Student: The target is a metal-sensitive transcriptional regulator from Bacilli.

Its sequence: MTEEKKKVLNRLRRTEGQIRGIQKMIDEEKECIDVITQLSAVRSSIDRVMGMIVAENLKHCFENPEKDPKEQEERLAQAINMIVKK

The starting nanobody, numbered sequentially: QVQLQQSGGGLVQAGGSLRLSCAASGRTLIFRDTGWFRQAPGKEREFVGGIRWVESGTTYADSVRGRFTISRDDAKATVYLQMNSLKPEDTAVYYCATAPNALDFDEEGEYDIWGQGTQVTVSS

Predicted structure:
Amino acid sequence: MTEEKKKVLNRLRRTEGQIRGIQKMIDEEKECIDVITQLSAVRSSIDRVMGMIVAENLKHCFENPEKDPKEQEERLAQAINMIVKK
Amino acid sequence: QVQLQQSGGGLVQAGGSLRLSCAASGRTLIFRDTGWFRQAPGKEREFVGGIRWVESGTTYADSVRGRFTISRDDAKATVYLQMNSLKPEDTAVYYCATAPNALDFDEEGEYDIWGQGTQVTVSS
């Protein structure tokens, strides 16, 4: 298992735990603002994990370039667009 | 608005113990992960340990494992750092910091609210 894969999985496990904590908050009828604040933190955590995955994909594109320069340019453009269009 | 108030530092002889407190002034802080960091004179700030708000899971730096214990009291919105068997090398300003979810405990950038710092001095 690569170190990059381990990092992504660990962060997903942390986020999963946070979601379970939110379920408990709702079950215990915690205040709405507290629940929404935690849901926003989950969204931010997911965005950060997506950023890691996109960054790793971009690194892979540079390390394993397509032989056709035009195809390589299209591949890199697609990777960059994942960041912009989130 | 959330603020962290630190207390419990001071001067202690080697082998002694101290308990640091990190108290929140806002309600939402009890649903946040807490990290402890320290900065010795002339050195960069380093991670000491942290505690998750979910399930109270803890992690410690190797240099303090077995000597320091982190706990939390949700009713008081307070996190504690119990420091035992203190050494002169533990002399530093200690900081608590919080985040809604610290994905990597030892990364300072994970934390958005920091306490003011408290001095711990361990004499020979």
């Amino acid at each position: 298992m690569t170190e990059e894969k381990k990092k992504v999985l660990n962060r997903l496990r942390r986020t999963e735990g946070q979601i379970r904590g939110i379920q408990k908050m709702i079950d215990e009828e915690k205040e709405c603002i507290d629940v929404i604040t935690q849901l926003s933190a989950v969204r931010s955590s997911i965005d950060r994990v997506m950023g890691m995955i996109v960054a790793e994909n971009l690194k892979h594109c540079f390390e394993n370039p397509e032989k056709d320069p035009k195809e390589q340019e299209e591949r890199l453009a697609q990777a960059i667009n994942m960041i912009v269009k989130k | 608005q959330v603020q962290l108030q630190q207390s419990g530092g001071g001067l202690v002889q080697a082998g002694g113990s101290l308990r640091l407190s990190c108290a929140a002034s806002g309600r939402t802080l009890i649903f946040r992960d807490t990290g402890w960091f320290r900065q010795a004179p002339g050195k960069e700030r380093e991670f000491v340990g942290g505690i998750r708000w979910v399930e109270s899971g803890t992690t410690y730096a190797d240099s303090v494992r077995g000597r320091f214990t982190i706990s939390r009291d949700d009713a008081k919105a307070t996190v504690y750092l119990q420091m035992n068997s203190l050494k002169p090398e533990d002399t530093a300003v200690y900081y608590c910091a919080t985040a809604p979810n610290a994905l990597d405990f030892d990364e300072e950038g994970e934390y958005d609210i920091w306490g003011q710092g408290t001095q711990v001095t361990v004499s020979s």

Tutor: Every structure and binding change here is computed by a model that scores predicted interfaces, and none is measured.

Student: The first round tries N101I, in the binder's CDR3. What happens?

Tutor: Predicted binding is essentially unchanged, so the start remains the incumbent. With N101 the model cannot place the nanobody reliably. I101 rests against the target's R14 and Q18, but that contact brings no clear gain.

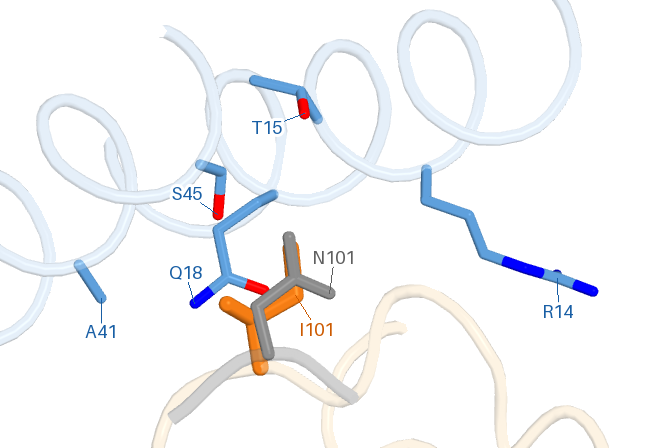
N101I near target R14 and Q18, with the old side chain gray, the new one orange and target residues blue. These views use one predicted model apiece and draw its polar contacts as dashes; the discussion ignores those that don't recur across predictions.

Student: What about F31H in CDR1, W53S in CDR2, and N101P and E110W in CDR3?

Tutor: Together they score below the incumbent. Neither design has a dependable placement, so contacts cannot explain the drop.

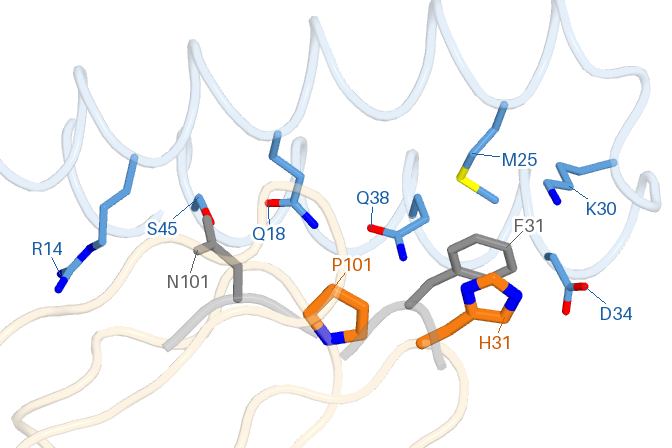
N101P and F31H, with target R14, Q18, M25 and D34.

Student: And D104N, in CDR3?

Tutor: Predicted binding is reduced. The replacement removes a negative charge while keeping nearly the same shape. That charge may matter, though the binder's position is uncertain both before and after.

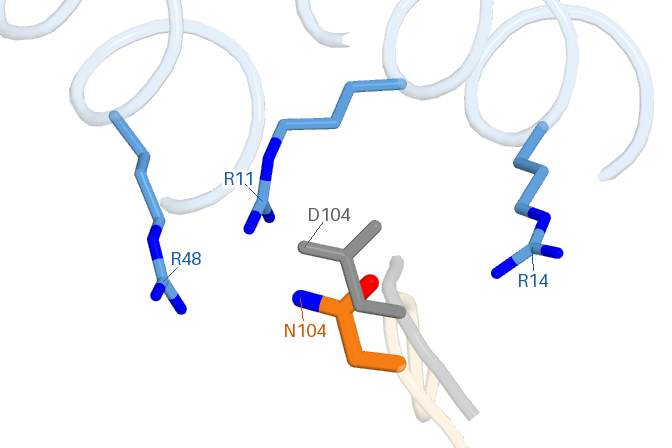
D104N, with target R11, R14 and R48.

Student: How does F31I fare?

Tutor: It scores about level with the incumbent. Trading an aromatic ring for a branched hydrophobic side chain leaves the placement unresolved, and the start stays.

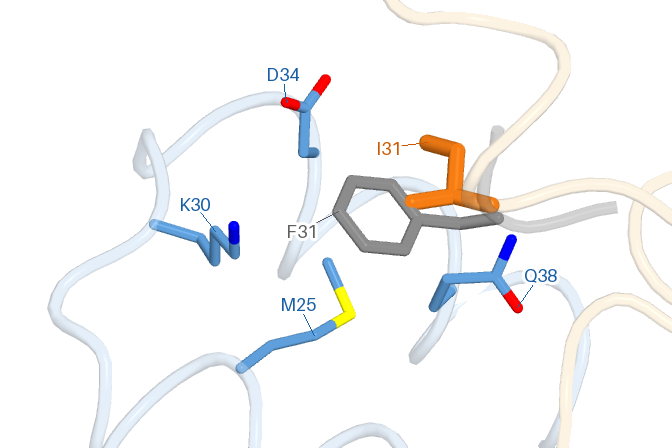
F31I, with target M25, K30, D34 and Q38.

Student: Suppose F31L, W53Y, E55N and L103R come together, across all three CDRs.

Tutor: That is a poorer predicted binder. The set shifts the charge in the positive direction, but with no trustworthy interface to inspect, the cause stays open.

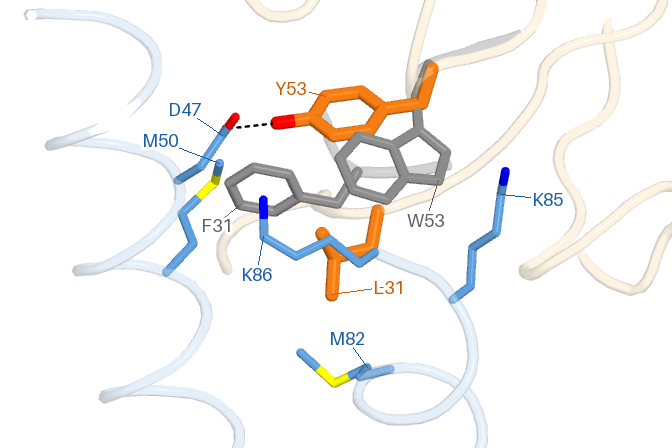
F31L and W53Y, with the old binder laid onto the new pose, near target D47, M50, M82, K85 and K86.

Student: What does N101F do?

Tutor: Predicted binding is greatly improved, and this becomes the incumbent. The nanobody now settles into a defined position, with F101 lying against the target's helical residues R14, T15, Q18, A41 and S45. A broad, flat ring can cover small side chains and the carbon stems of longer polar ones. It plausibly fills this patch in a way that asparagine and isoleucine cannot.

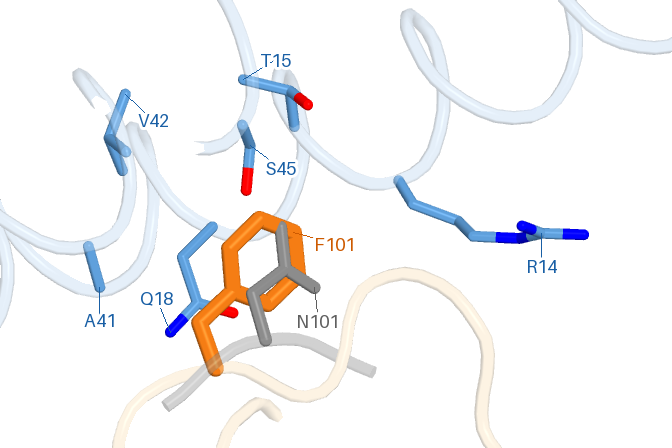
N101F, with target R14, T15, Q18, A41, V42 and S45.

Student: From there, what about F31T, P100W, F101L and L103K?

Tutor: They score far below the incumbent, and the defined placement disappears. In the incumbent, F31 nestles against the target's M25, K30 and D34, and its backbone hydrogen-bonds to Q38. P100 touches T37 and makes backbone hydrogen bonds to Q18 and Q38, while L103 leans on R11, R14, S45 and R48. All these positions change along with the ring at 101, so no single replacement can take the blame.

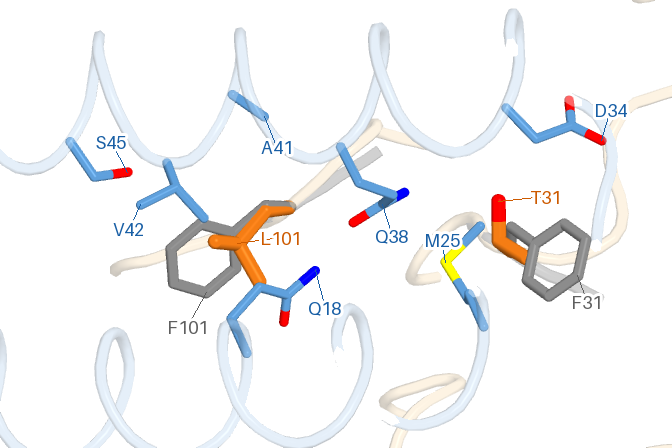
F101L and F31T laid onto the earlier design's pose, with target Q18, M25, D34 and A41.

Student: How about L103G alone?

Tutor: Predicted binding is sharply reduced. Glycine keeps the backbone hydrogen bond to target R14 but gives up leucine's packing on R11, R14, S45 and R48. A new salt bridge from binder E110 to R11 does not compensate. The site seems to need a side chain, and glycine may also loosen the loop.

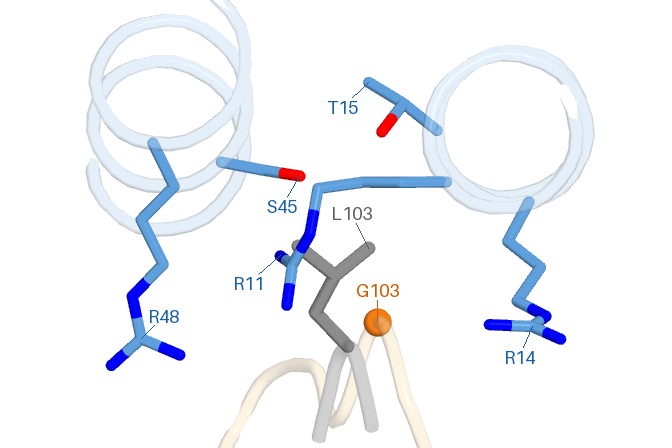
L103G, with target R11, R14, S45 and R48.

Student: And F105L, farther along CDR3?

Tutor: Predicted binding is about the same, so the incumbent stands. Neither side chain touches the target consistently, which probably explains the tolerance. Binder L103 stops packing on R14, at no evident cost.

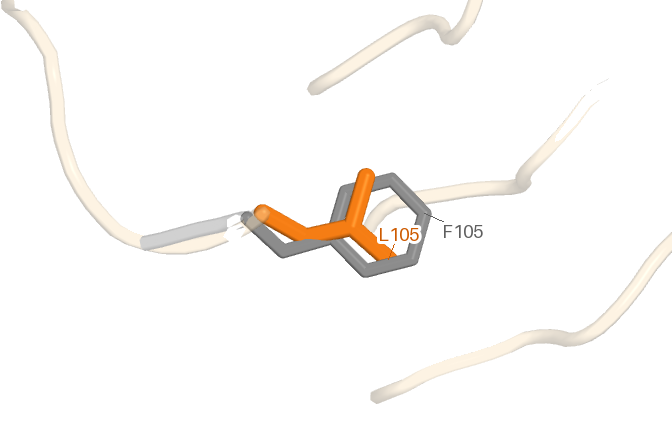
F105L, with no target residue close enough to be drawn.

Student: What comes of R27S in CDR1, with V54I, F101V and D104P?

Tutor: The result is a far poorer predicted binder, with no reliable placement. R27 has no stable contact in the incumbent, but V54 rests on the target's Q18 and G21, and D104 forms salt bridges with R11 and R14. Proline cannot supply that charge, and valine is much smaller than the ring at 101. Either could hurt, but this round cannot separate the effects.

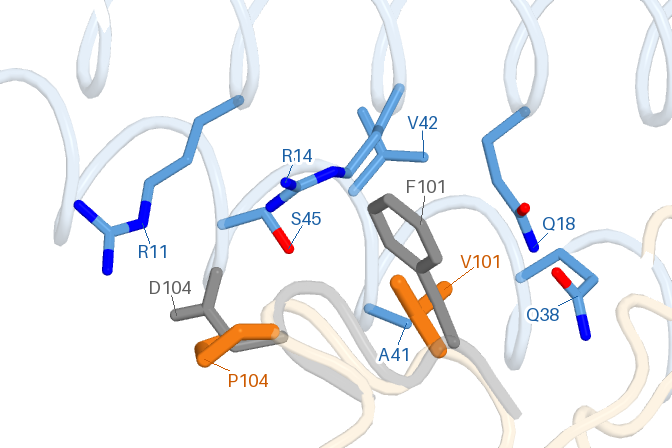
F101V and D104P laid onto the earlier design's pose, with target R11, R14, Q18 and A41.

Student: Take E55D and S56D in CDR2, with L103N and F105L.

Tutor: This set scores above the incumbent and replaces it, carrying F101 along. Where leucine offers mainly packing, N103 adds hydrogen bonds to the target's R14, T15 and S45 and to the backbone of R11. It still packs on R11 and R14 and keeps the backbone bond to R14. Elsewhere, binder R52 meets R14, F101 reaches V42, and E110 pairs with R11.

Student: Does the asparagine deserve the credit?

Tutor: It is the likeliest contributor, since an amide both donates and accepts hydrogen bonds, which suits this polar patch. Positions 55, 56 and 105 make no lasting target contact, and F105L alone is neutral. Still, L103N is not tested alone, and the aspartates could act indirectly.

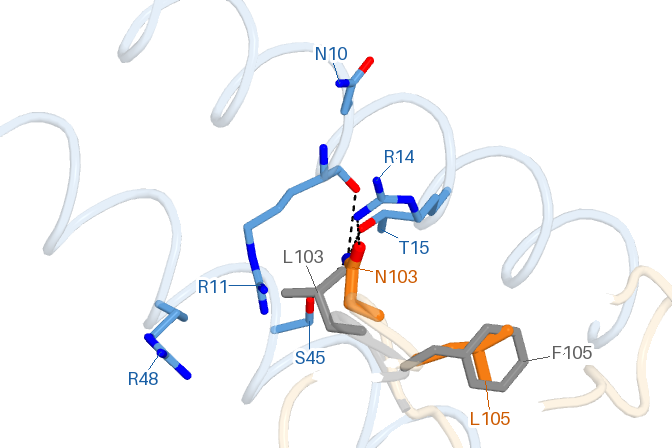
L103N and F105L, with target R11, R14, T15 and S45.

Student: What does W53Y do in this design's CDR2?

Tutor: Predicted binding is heavily reduced. W53 packs against the target's M25 and Q38, whereas tyrosine only grazes M25 and K30. Binder V54 gains contact with G21, but R52 leaves R14, P100 loses its hydrogen bond to Q18, and D104 loses its salt bridge to R11. I infer that tryptophan's larger ring system helps seat the neighboring loop too.

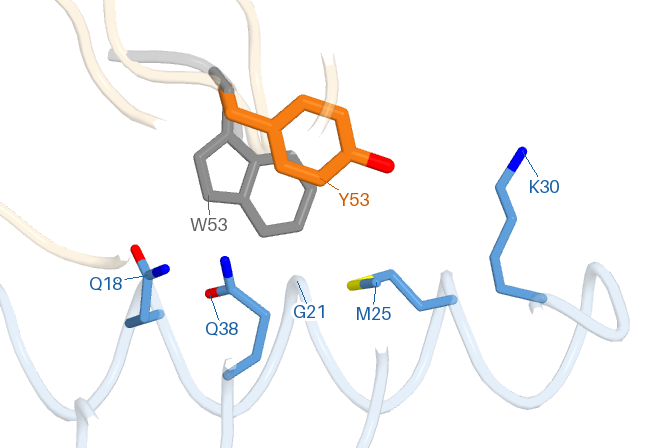
W53Y, with target Q18, M25, K30 and Q38.

Student: And F101Y?

Tutor: It scores far below the incumbent. Tyrosine keeps the target's R14, Q18 and S45 but loses T15, A41 and V42. Binder N103 also loses hydrogen bonds to R14, T15 and the R11 backbone, although W53 gains one to Q38. The added hydroxyl may not fit, displacing the ring and the loop with it.

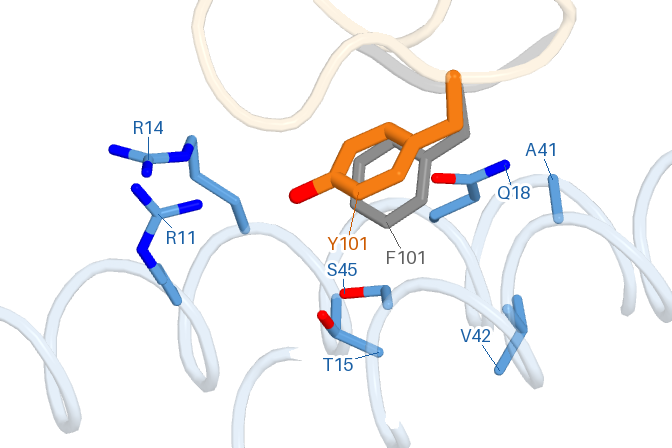
F101Y, with target R14, T15, Q18, A41, V42 and S45.

Student: What about F101L by itself?

Tutor: That makes a much poorer predicted binder, which the model can no longer position with confidence. Leucine is hydrophobic but shorter and not flat, so it probably cannot span the surface from target R14 to V42 as phenylalanine does.

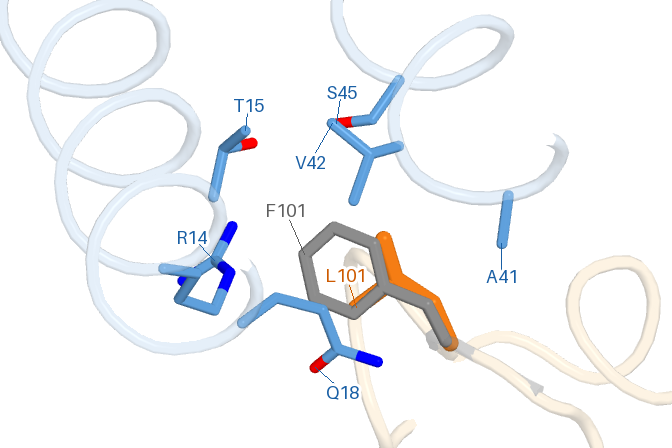
F101L, with target R14, Q18, A41 and V42.

Student: Suppose W53E, V54P, P100E and F101L are combined.

Tutor: Predicted binding is again greatly reduced, and no credible pose remains. The set replaces the residues that cover the target's M25, Q38, Q18 and T37, some with charges that are costly to bury. Because F101L alone causes a large drop, we learn little about the other replacements.

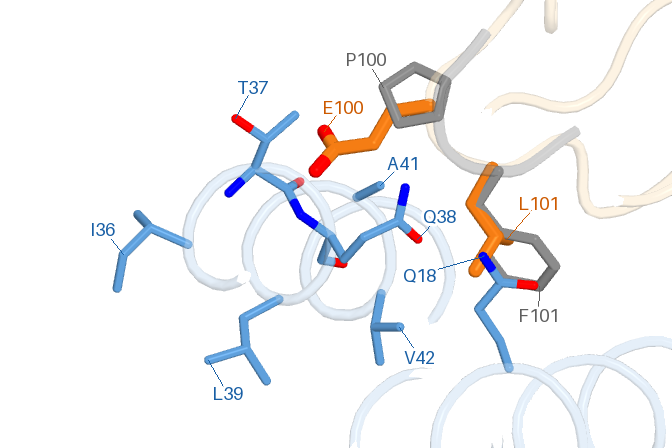
F101L and P100E laid onto the earlier design's pose, with target Q18, T37, Q38 and A41.

Student: How does F101V fare alone?

Tutor: It scores well below the incumbent, a large loss, and the placement becomes uncertain. Valine branches close to the backbone and likely falls short of the target surface that the ring covers.

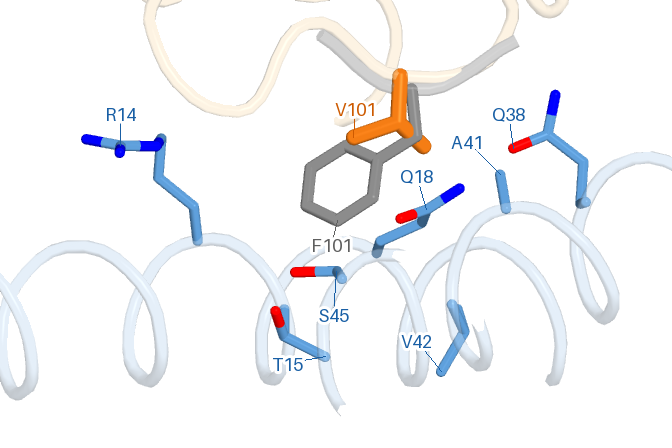
F101V, with target R14, T15, Q18, A41 and V42.

Student: And F101H?

Tutor: Predicted binding is steeply reduced, with no dependable interface left to examine. Histidine is flat and aromatic, but smaller and more polar than phenylalanine, presumably a poor match for the target's A41 and V42.

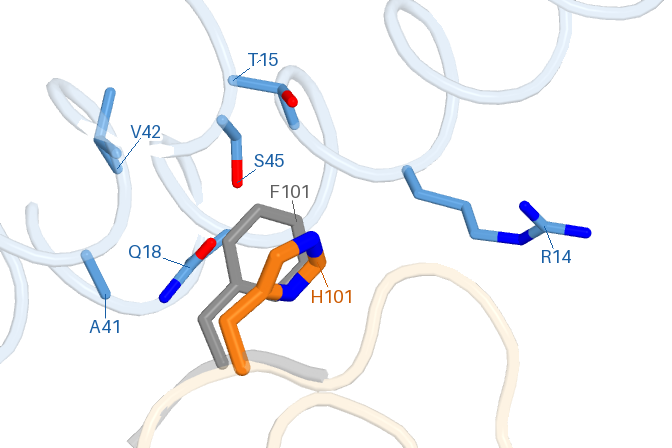
F101H, with target R14, Q18, A41 and V42.

Student: What happens with F101M?

Tutor: It is a far poorer predicted binder. Methionine still reaches the target's T15, Q18, A41, V42 and S45, but misses R14. Binder N103 gains packing on S45 while losing its hydrogen bonds to T15 and the R11 backbone, and a bond to R14. A flexible chain can apparently touch much of the same surface without supporting the loop as the rigid ring does.

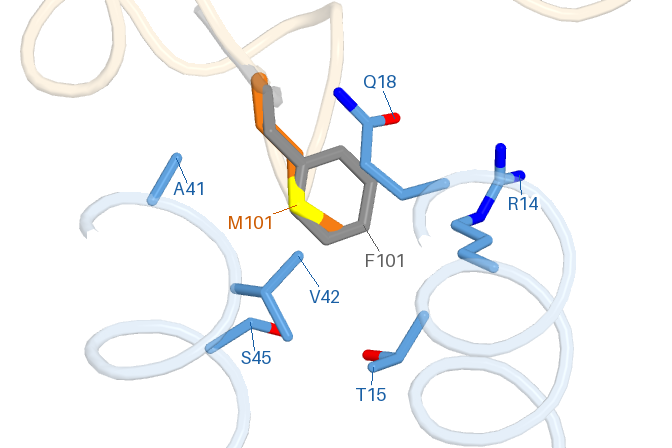
F101M, with target R14, T15, Q18, A41, V42 and S45.

Student: Which design is best overall?

Tutor: The incumbent carrying E55D, S56D, N101F, L103N and F105L. It scores far above the start, though its predicted interface is only moderately confident.

Its sequence: QVQLQQSGGGLVQAGGSLRLSCAASGRTLIFRDTGWFRQAPGKEREFVGGIRWVDDGTTYADSVRGRFTISRDDAKATVYLQMNSLKPEDTAVYYCATAPFANDLDEEGEYDIWGQGTQVTVSS

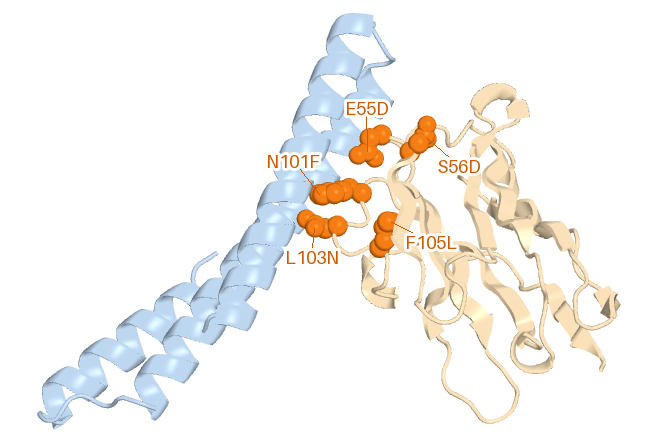
The whole final complex, with the target pale blue, the binder pale orange and side chains that differ from the start as orange spheres.

Student: So what does this target want from a binder?

Tutor: The predictions favor phenylalanine at binder position 101, covering the target's R14, T15, Q18, A41, V42 and S45, and tryptophan at 53, against M25 and Q38. At 103 they favor a side chain that engages R11 and R14, with hydrogen-bonding asparagine in the best design. Acidic D104 pairs with both arginines, and E110 with R11.

Binder F31, V54 and P100 add packing, and R27 forms salt bridges with the target's E31 and D34, though their individual worth is not established. Position 105 accepts either phenylalanine or leucine.

The predictions disfavor glycine at 103, tyrosine at 53 and, on evidence from the starting design, neutralizing D104. Above all, they argue against giving up the phenylalanine at 101, where smaller, more flexible and more polar side chains all fall short.